Side-chain swaps in a nanobody against a Bradyrhizobium DUF1963 protein

The target was a DUF1963 domain-containing protein from Bradyrhizobium, with the sequence: MTPLMERLLERLQTGWRPKADEIDMRFPQRAMARWEFWPSRHASRPHMLIAGWPVDDDGAWPQFTEQVLWIDEDLEWALCEDGFWWL

The starting nanobody, numbered sequentially along its chain, was: QVQLVESGGGLVQAGGSLRLSCAASGITFRASVMAWYRQDPGKQRALVARITVRGRTKYDDSVKGRFTISRDNAKNTVHLQMNSLKPEDTAVYYCNAIGLPGAPFYWGQGTQVTVSS

All structures were predicted, and every binding outcome was computed from those models rather than measured.

The first variant carried Ala103→Pro in the nanobody's CDR3, where alanine lay against the target's Met48, Val68 and Ile71. The swap was predicted to be tolerated. Proline kept only the Met48 contact, suggesting that a compact nonpolar residue sufficed here. The starting sequence remained the working design, the best so far and the basis for the next variant.

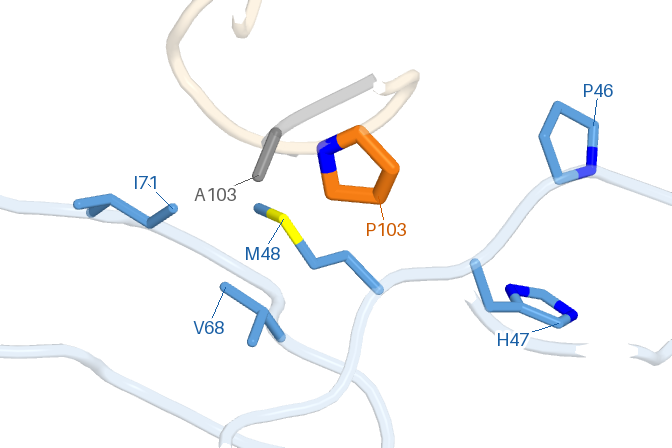
Ala103→Pro, with the old side chain in gray, the new one in orange, and target residues including Met48, Val68 and Ile71 in blue. Each close-up shows one of several predicted models, with close polar atoms joined by dashes; only those that persist from model to model count as bonds in the text.

Val33→Gln/Thr52→Ser/Ile98→Leu altered all three CDRs. Val33 and Thr52 had both touched the target's Leu75, Thr52 had also hydrogen-bonded to Asp74, and Ile98 had rested on Phe37. Predicted binding was weaker, and the variant could not be placed reliably on the target. Poorer packing around Leu75 or Phe37 was plausible, but no single swap could be blamed.

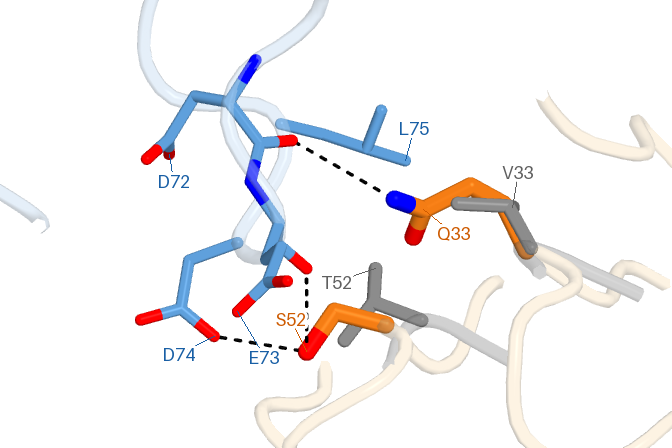
Thr52→Ser and Val33→Gln near target residues Asp72 to Leu75.

Arg54→Ile replaced a CDR2 residue that formed salt bridges with Glu73 and Asp74, in an acidic loop of the target. This variant was expected to be a weaker binder, and its position in the complex was uncertain. Isoleucine, shorter and uncharged, probably made a poor neighbor for two carboxylates.

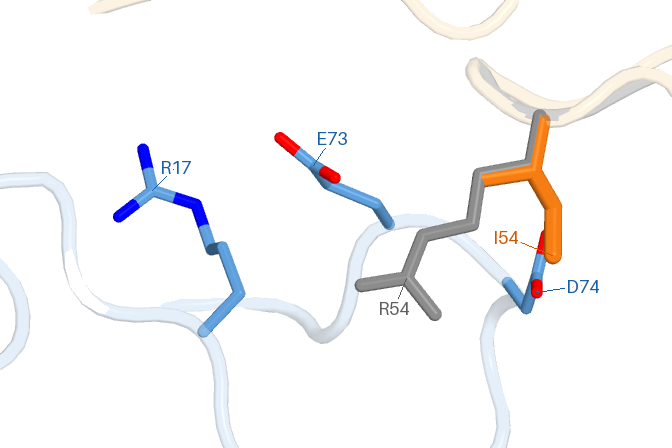
Arg54→Ile, laid onto the earlier design's pose, with target Arg17, Glu73 and Asp74.

Farther along CDR2, Arg56→Tyr changed a side chain that lay against the target's Asp74 and paired with Glu76. The modelled interface deteriorated, and no dependable binding mode emerged. Tyrosine can donate a hydrogen bond, but its neutral ring was unlikely to replace a positive charge beside this loop.

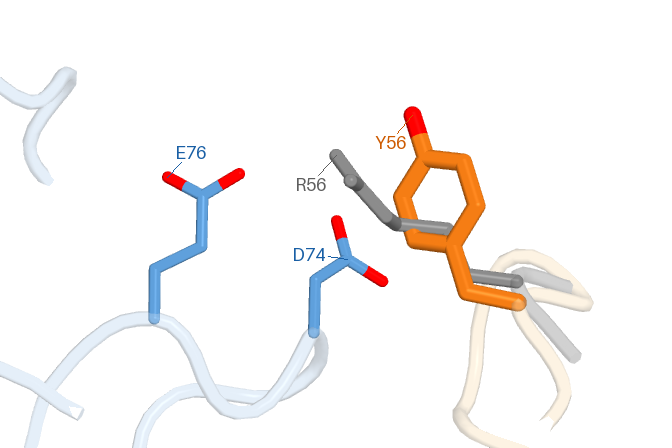
Arg56→Tyr beside target Asp74 and Glu76.

Thr52→Gly/Ile98→Leu/Leu100→Asp involved the nanobody's contacts with Asp74 and Leu75, with Phe37, and with Glu73, respectively. The combination was predicted to be damaging and left the pose unresolved. Glycine removed a hydrogen-bonding hydroxyl, and aspartate may have been repelled by the target's Glu73, although the swaps were not tested separately.

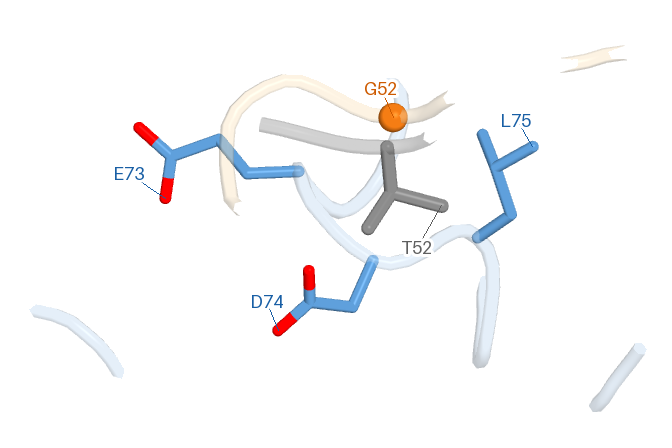
Thr52→Gly with target Glu73, Asp74 and Leu75.

Arg56→Lys returned to the arginine that met the target's Asp74 and Glu76. Predicted binding was stronger, and this variant became the working design. Lysine kept both the packing on Asp74 and the salt bridge to Glu76. Set against the tyrosine result, this suggested that positive charge mattered, but the unchanged contacts did not explain why lysine outperformed arginine.

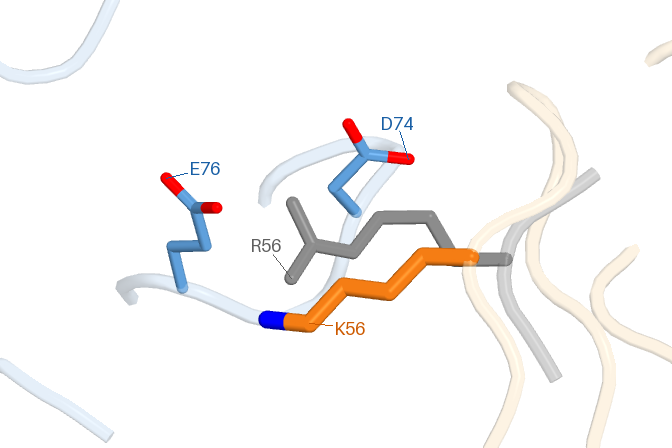
Arg56→Lys beside target Asp74 and Glu76.

Arg50→Tyr targeted a CDR2 residue that, in the working design, formed a salt bridge with the target's Glu36 and lay across Phe37 and Leu75. The modelled interface deteriorated sharply, with no trustworthy placement of the nanobody. Arginine combines a flexible hydrocarbon stem with a charged tip, and a rigid ring probably could not serve this mixed surface in the same way.

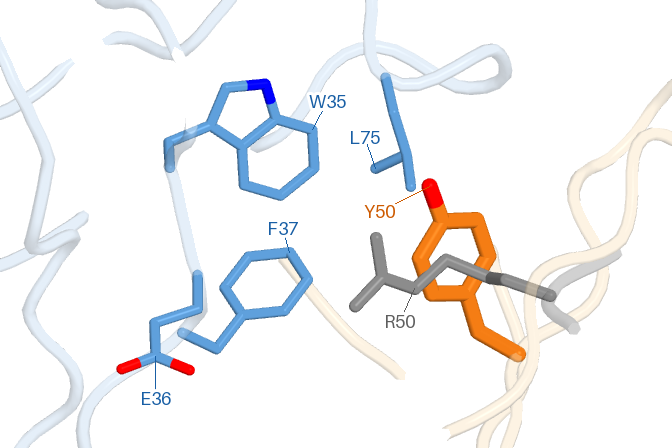
Arg50→Tyr among target Trp35, Glu36, Phe37 and Leu75.

Thr52→Pro exchanged the CDR2 threonine that hydrogen-bonded to the target's Asp74 and packed against Asp74 and Leu75. The variant was expected to be a much weaker binder, and its pose was uncertain. Proline has neither a hydroxyl nor a backbone amide hydrogen, and may also have distorted CDR2 where it met the acidic loop.

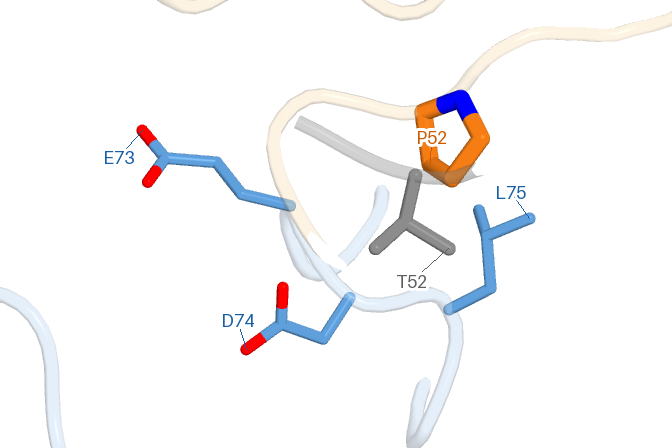
Thr52→Pro with target Glu73, Asp74 and Leu75.

At the neighboring position, Val53→Thr changed a residue that packed on the target's Glu73 and shared a backbone hydrogen bond with it. Predicted binding was weaker, and the complex could not be modelled with confidence. Because the two side chains are nearly the same shape, the loss perhaps reflected a preference for a nonpolar surface here.

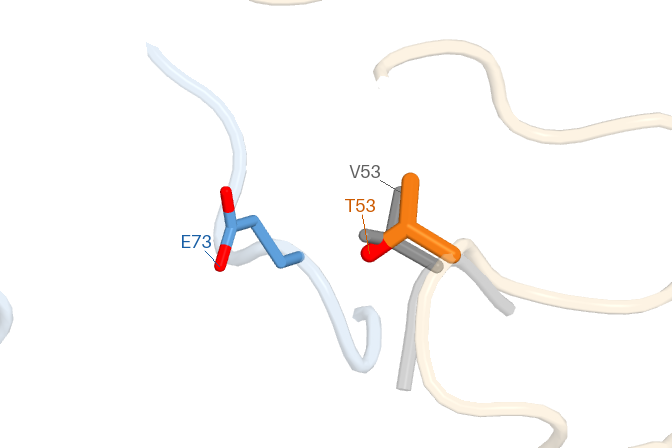
Val53→Thr next to target Glu73.

In Lys56→Gln/Ile98→Thr/Leu100→Ile, the original residues had touched the target's Asp74 and Glu76, Phe37, and Ile71 and Glu73, respectively. Together the swaps were predicted to be severely damaging, and no reliable pose was obtained. Loss of the charge at position 56 would have fitted the earlier results, but the two CDR3 swaps could also have contributed.

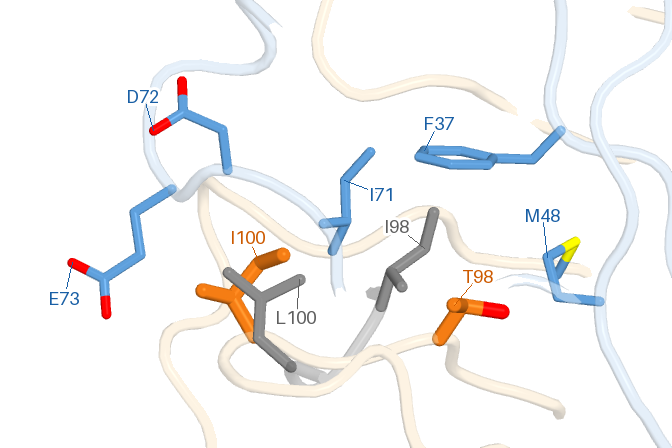
Leu100→Ile and Ile98→Thr with target residues including Phe37, Ile71 and Glu73.

Ile98→Trp enlarged the CDR3 residue resting on Phe37, in one of the target's strands. Predicted binding was far weaker, and the models did not settle on a credible arrangement. Although an aromatic partner might seem suited to phenylalanine, the indole ring was probably too large for the space.

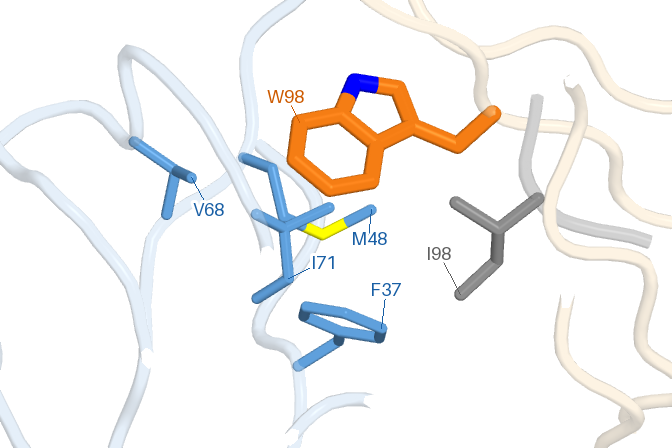
Ile98→Trp among target Phe37, Met48, Val68 and Ile71.

Arg50→Lys/Thr52→Leu/Pro101→Ile came next. Arg50 had contacted the target's Glu36, Phe37 and Leu75, Thr52 had contacted Asp74 and Leu75, and Pro101 had sat on Trp70. The modelled interface deteriorated greatly, leaving the pose in doubt. Leucine could not supply threonine's hydrogen bond, which offered one explanation, but the three effects were inseparable.

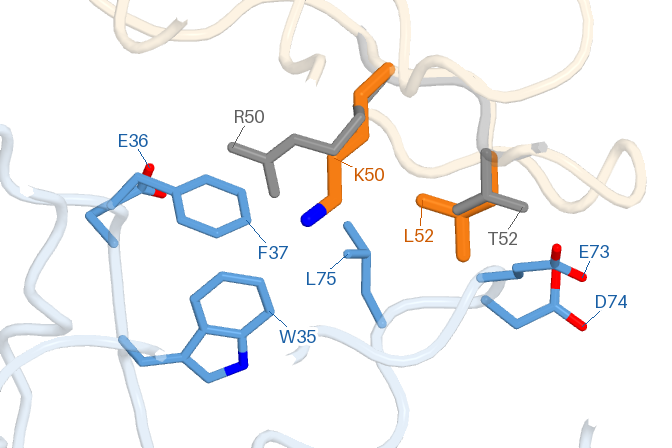
Arg50→Lys and Thr52→Leu, laid onto the earlier design's pose, with target residues including Glu36, Phe37, Asp74 and Leu75.

Pro101→Ala altered only the CDR3 residue lying on the target's Trp70. The swap was predicted to be highly advantageous and was carried into the working design. Alanine still touched Trp70, while the nanobody's Leu100 gained a contact with Trp70 and a backbone hydrogen bond to Ile71, and Ile98 reached Met48. Removing the proline ring probably freed CDR3 to align with the target strand running from Leu69 to Ile71.

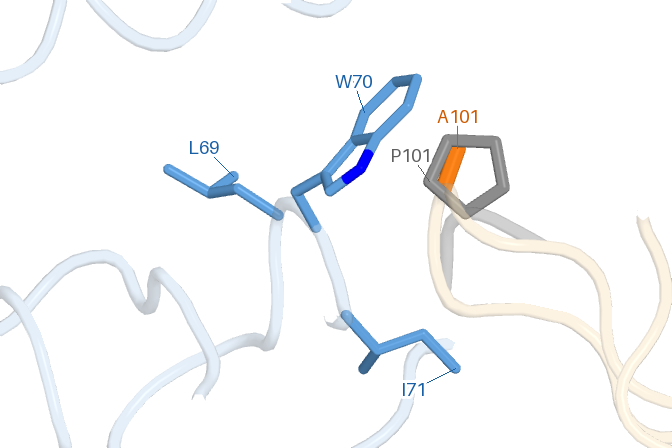
Pro101→Ala against target Leu69, Trp70 and Ile71.

Val53→Thr/Gly55→Asp/Gly99→Asn combined a change at the valine bound to the target's Glu73 with changes at two glycines that grazed Asp74 and Ile71, respectively. This variant was expected to be a much weaker binder. Thr53 hydrogen-bonded to Glu73 and Arg54 gained a salt bridge to it, but Thr52 lost its hydrogen bond to Asp74. Asp55 made no stable contact, and Asn99 only brushed Ile71. The threonine had already been unfavorable alone, and added negative charge near the acidic loop may have compounded the effect.

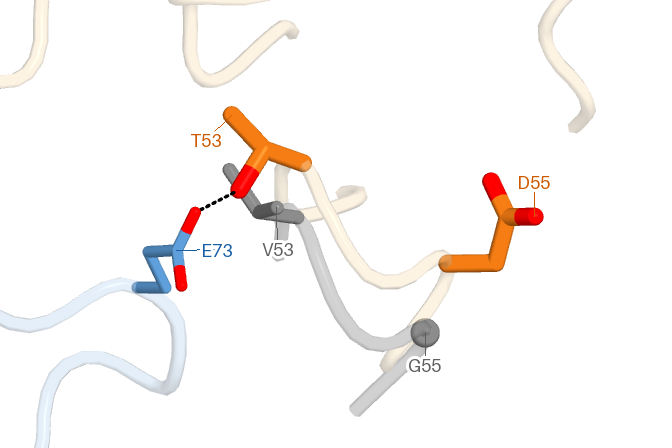
Val53→Thr and Gly55→Asp near target Glu73.

Arg30→Ser/Ala101→Tyr/Phe105→Trp changed a CDR1 residue with no persistent target contact, the alanine on Trp70, and a CDR3 phenylalanine that lay on Phe37, Pro39 and Met48. The modelled interface improved, and all three swaps entered the working design. Ser30 also made no lasting contact. Tyr101 kept Trp70 and extended to Leu9 and Gln13 on a target helix, while Trp105 gave up Phe37 but covered Pro39, Pro46, His47 and Met48. The nanobody's Gly102 gained a backbone hydrogen bond to Leu69, and Ala103 packed on Met48 and Val68, although Ile98 lost Met48. Wider coverage by the two aromatic residues was a likely cause, but no swap could be credited individually.

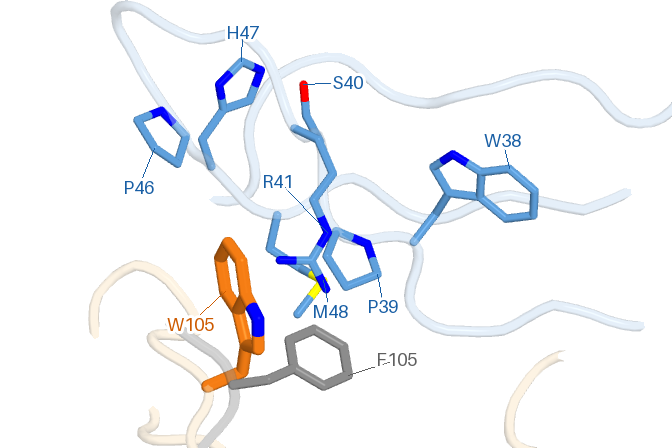
Phe105→Trp with target residues including Pro39, Pro46, His47 and Met48.

Arg54→Lys revisited the CDR2 arginine, which now packed on the target's Glu73 and Asp74 without a salt bridge. Predicted binding was essentially unchanged, and the working design kept arginine. Lysine preserved both contacts and added a salt bridge to Glu73. Taken with the isoleucine variant, this suggested that either long, basic side chain suited the site.

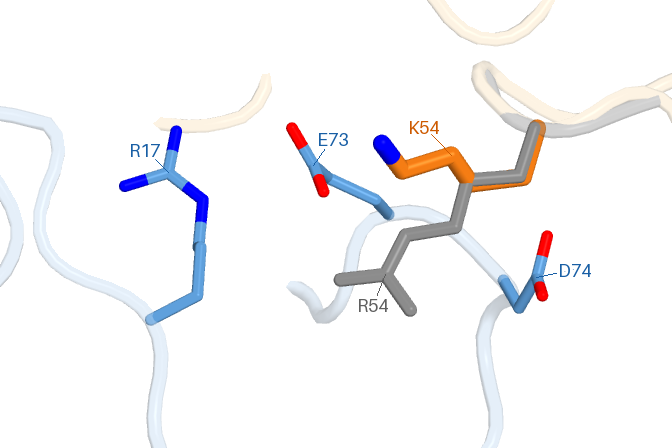
Arg54→Lys with target Arg17, Glu73 and Asp74.

Ala103→Glu replaced the small CDR3 residue tucked against the target's Met48 and Val68. The swap was predicted to be very damaging. Glutamate found no stable partner, Gly102 lost its backbone bond to Leu69, and Tyr101 lost Leu9 and Gln13. New contacts from Ile98 to Met48 and from Trp105 to Trp38 did not compensate. Unlike compact proline, the charged side chain was probably excluded from this nonpolar patch, shifting the loop with it.

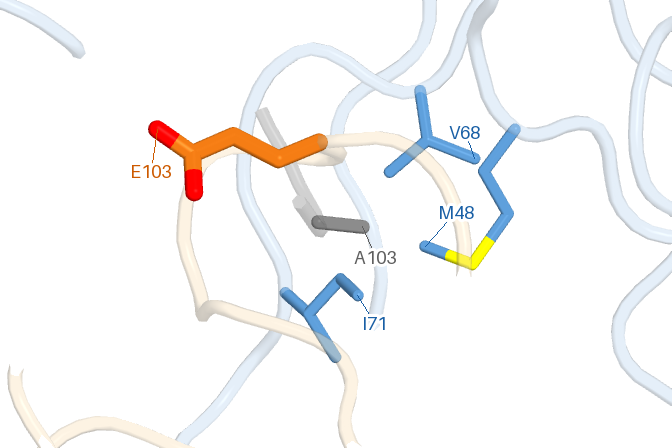
Ala103→Glu near target Met48, Val68 and Ile71.

Leu100→Val shortened a CDR3 residue that touched the target's Trp70, Ile71 and Glu73 and shared a backbone hydrogen bond with Ile71. The change was predicted to be tolerated, with no clear gain, so leucine was retained. Valine lost only the Glu73 contact, implying that the backbone bond and nearby nonpolar packing mattered more than side-chain reach.

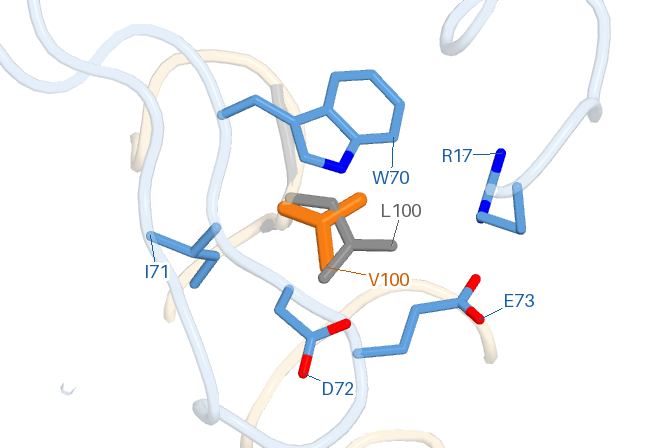
Leu100→Val with target residues including Trp70, Ile71 and Glu73.

The best design overall differed from the start by Arg30→Ser/Arg56→Lys/Pro101→Tyr/Phe105→Trp. Its interface was modelled with confidence, and its predicted binding was far stronger than that of the starting nanobody.

Its sequence was: QVQLVESGGGLVQAGGSLRLSCAASGITFSASVMAWYRQDPGKQRALVARITVRGKTKYDDSVKGRFTISRDNAKNTVHLQMNSLKPEDTAVYYCNAIGLYGAPWYWGQGTQVTVSS

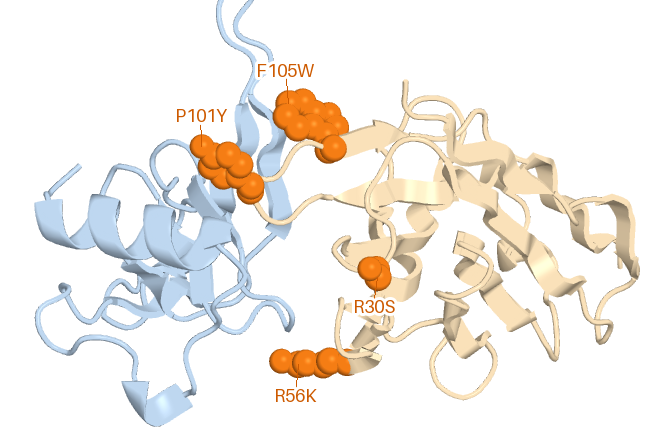
The final complex, with the target in pale blue, the nanobody in pale orange, and side chains that differ from the start as orange spheres.

Overall, the predictions favored a binder that engaged two adjoining surfaces. At the target's acidic loop, from Glu73 to Glu76, they favored threonine at nanobody position 52 for hydrogen bonding, valine at 53, arginine or lysine at 54, and lysine at 56. Val33 and Arg50 packed on the target's Leu75, although Val33 was never varied alone. The basic residues at 50, 54 and 56 made no salt bridges in the final model, so their value may have lain in general charge complementarity and packing.

On the target's more hydrophobic surface, the predictions favored a CDR3 able to form backbone hydrogen bonds from positions 100 and 102 to Ile71 and Leu69. Suitable side chains were isoleucine at 98 against Phe37, leucine or valine at 100, and a compact nonpolar residue at 103 against Met48. Replacing proline at 101 with alanine gave the largest predicted gain from a single swap, and tyrosine there and tryptophan at 105 were favored as part of a combination. The models argued against tyrosine at 50 or 56, proline at 52, threonine at 53, isoleucine at 54, a bulky ring at 98 and negative charge at 103, and, less conclusively, against acidic residues facing the target's acidic loop.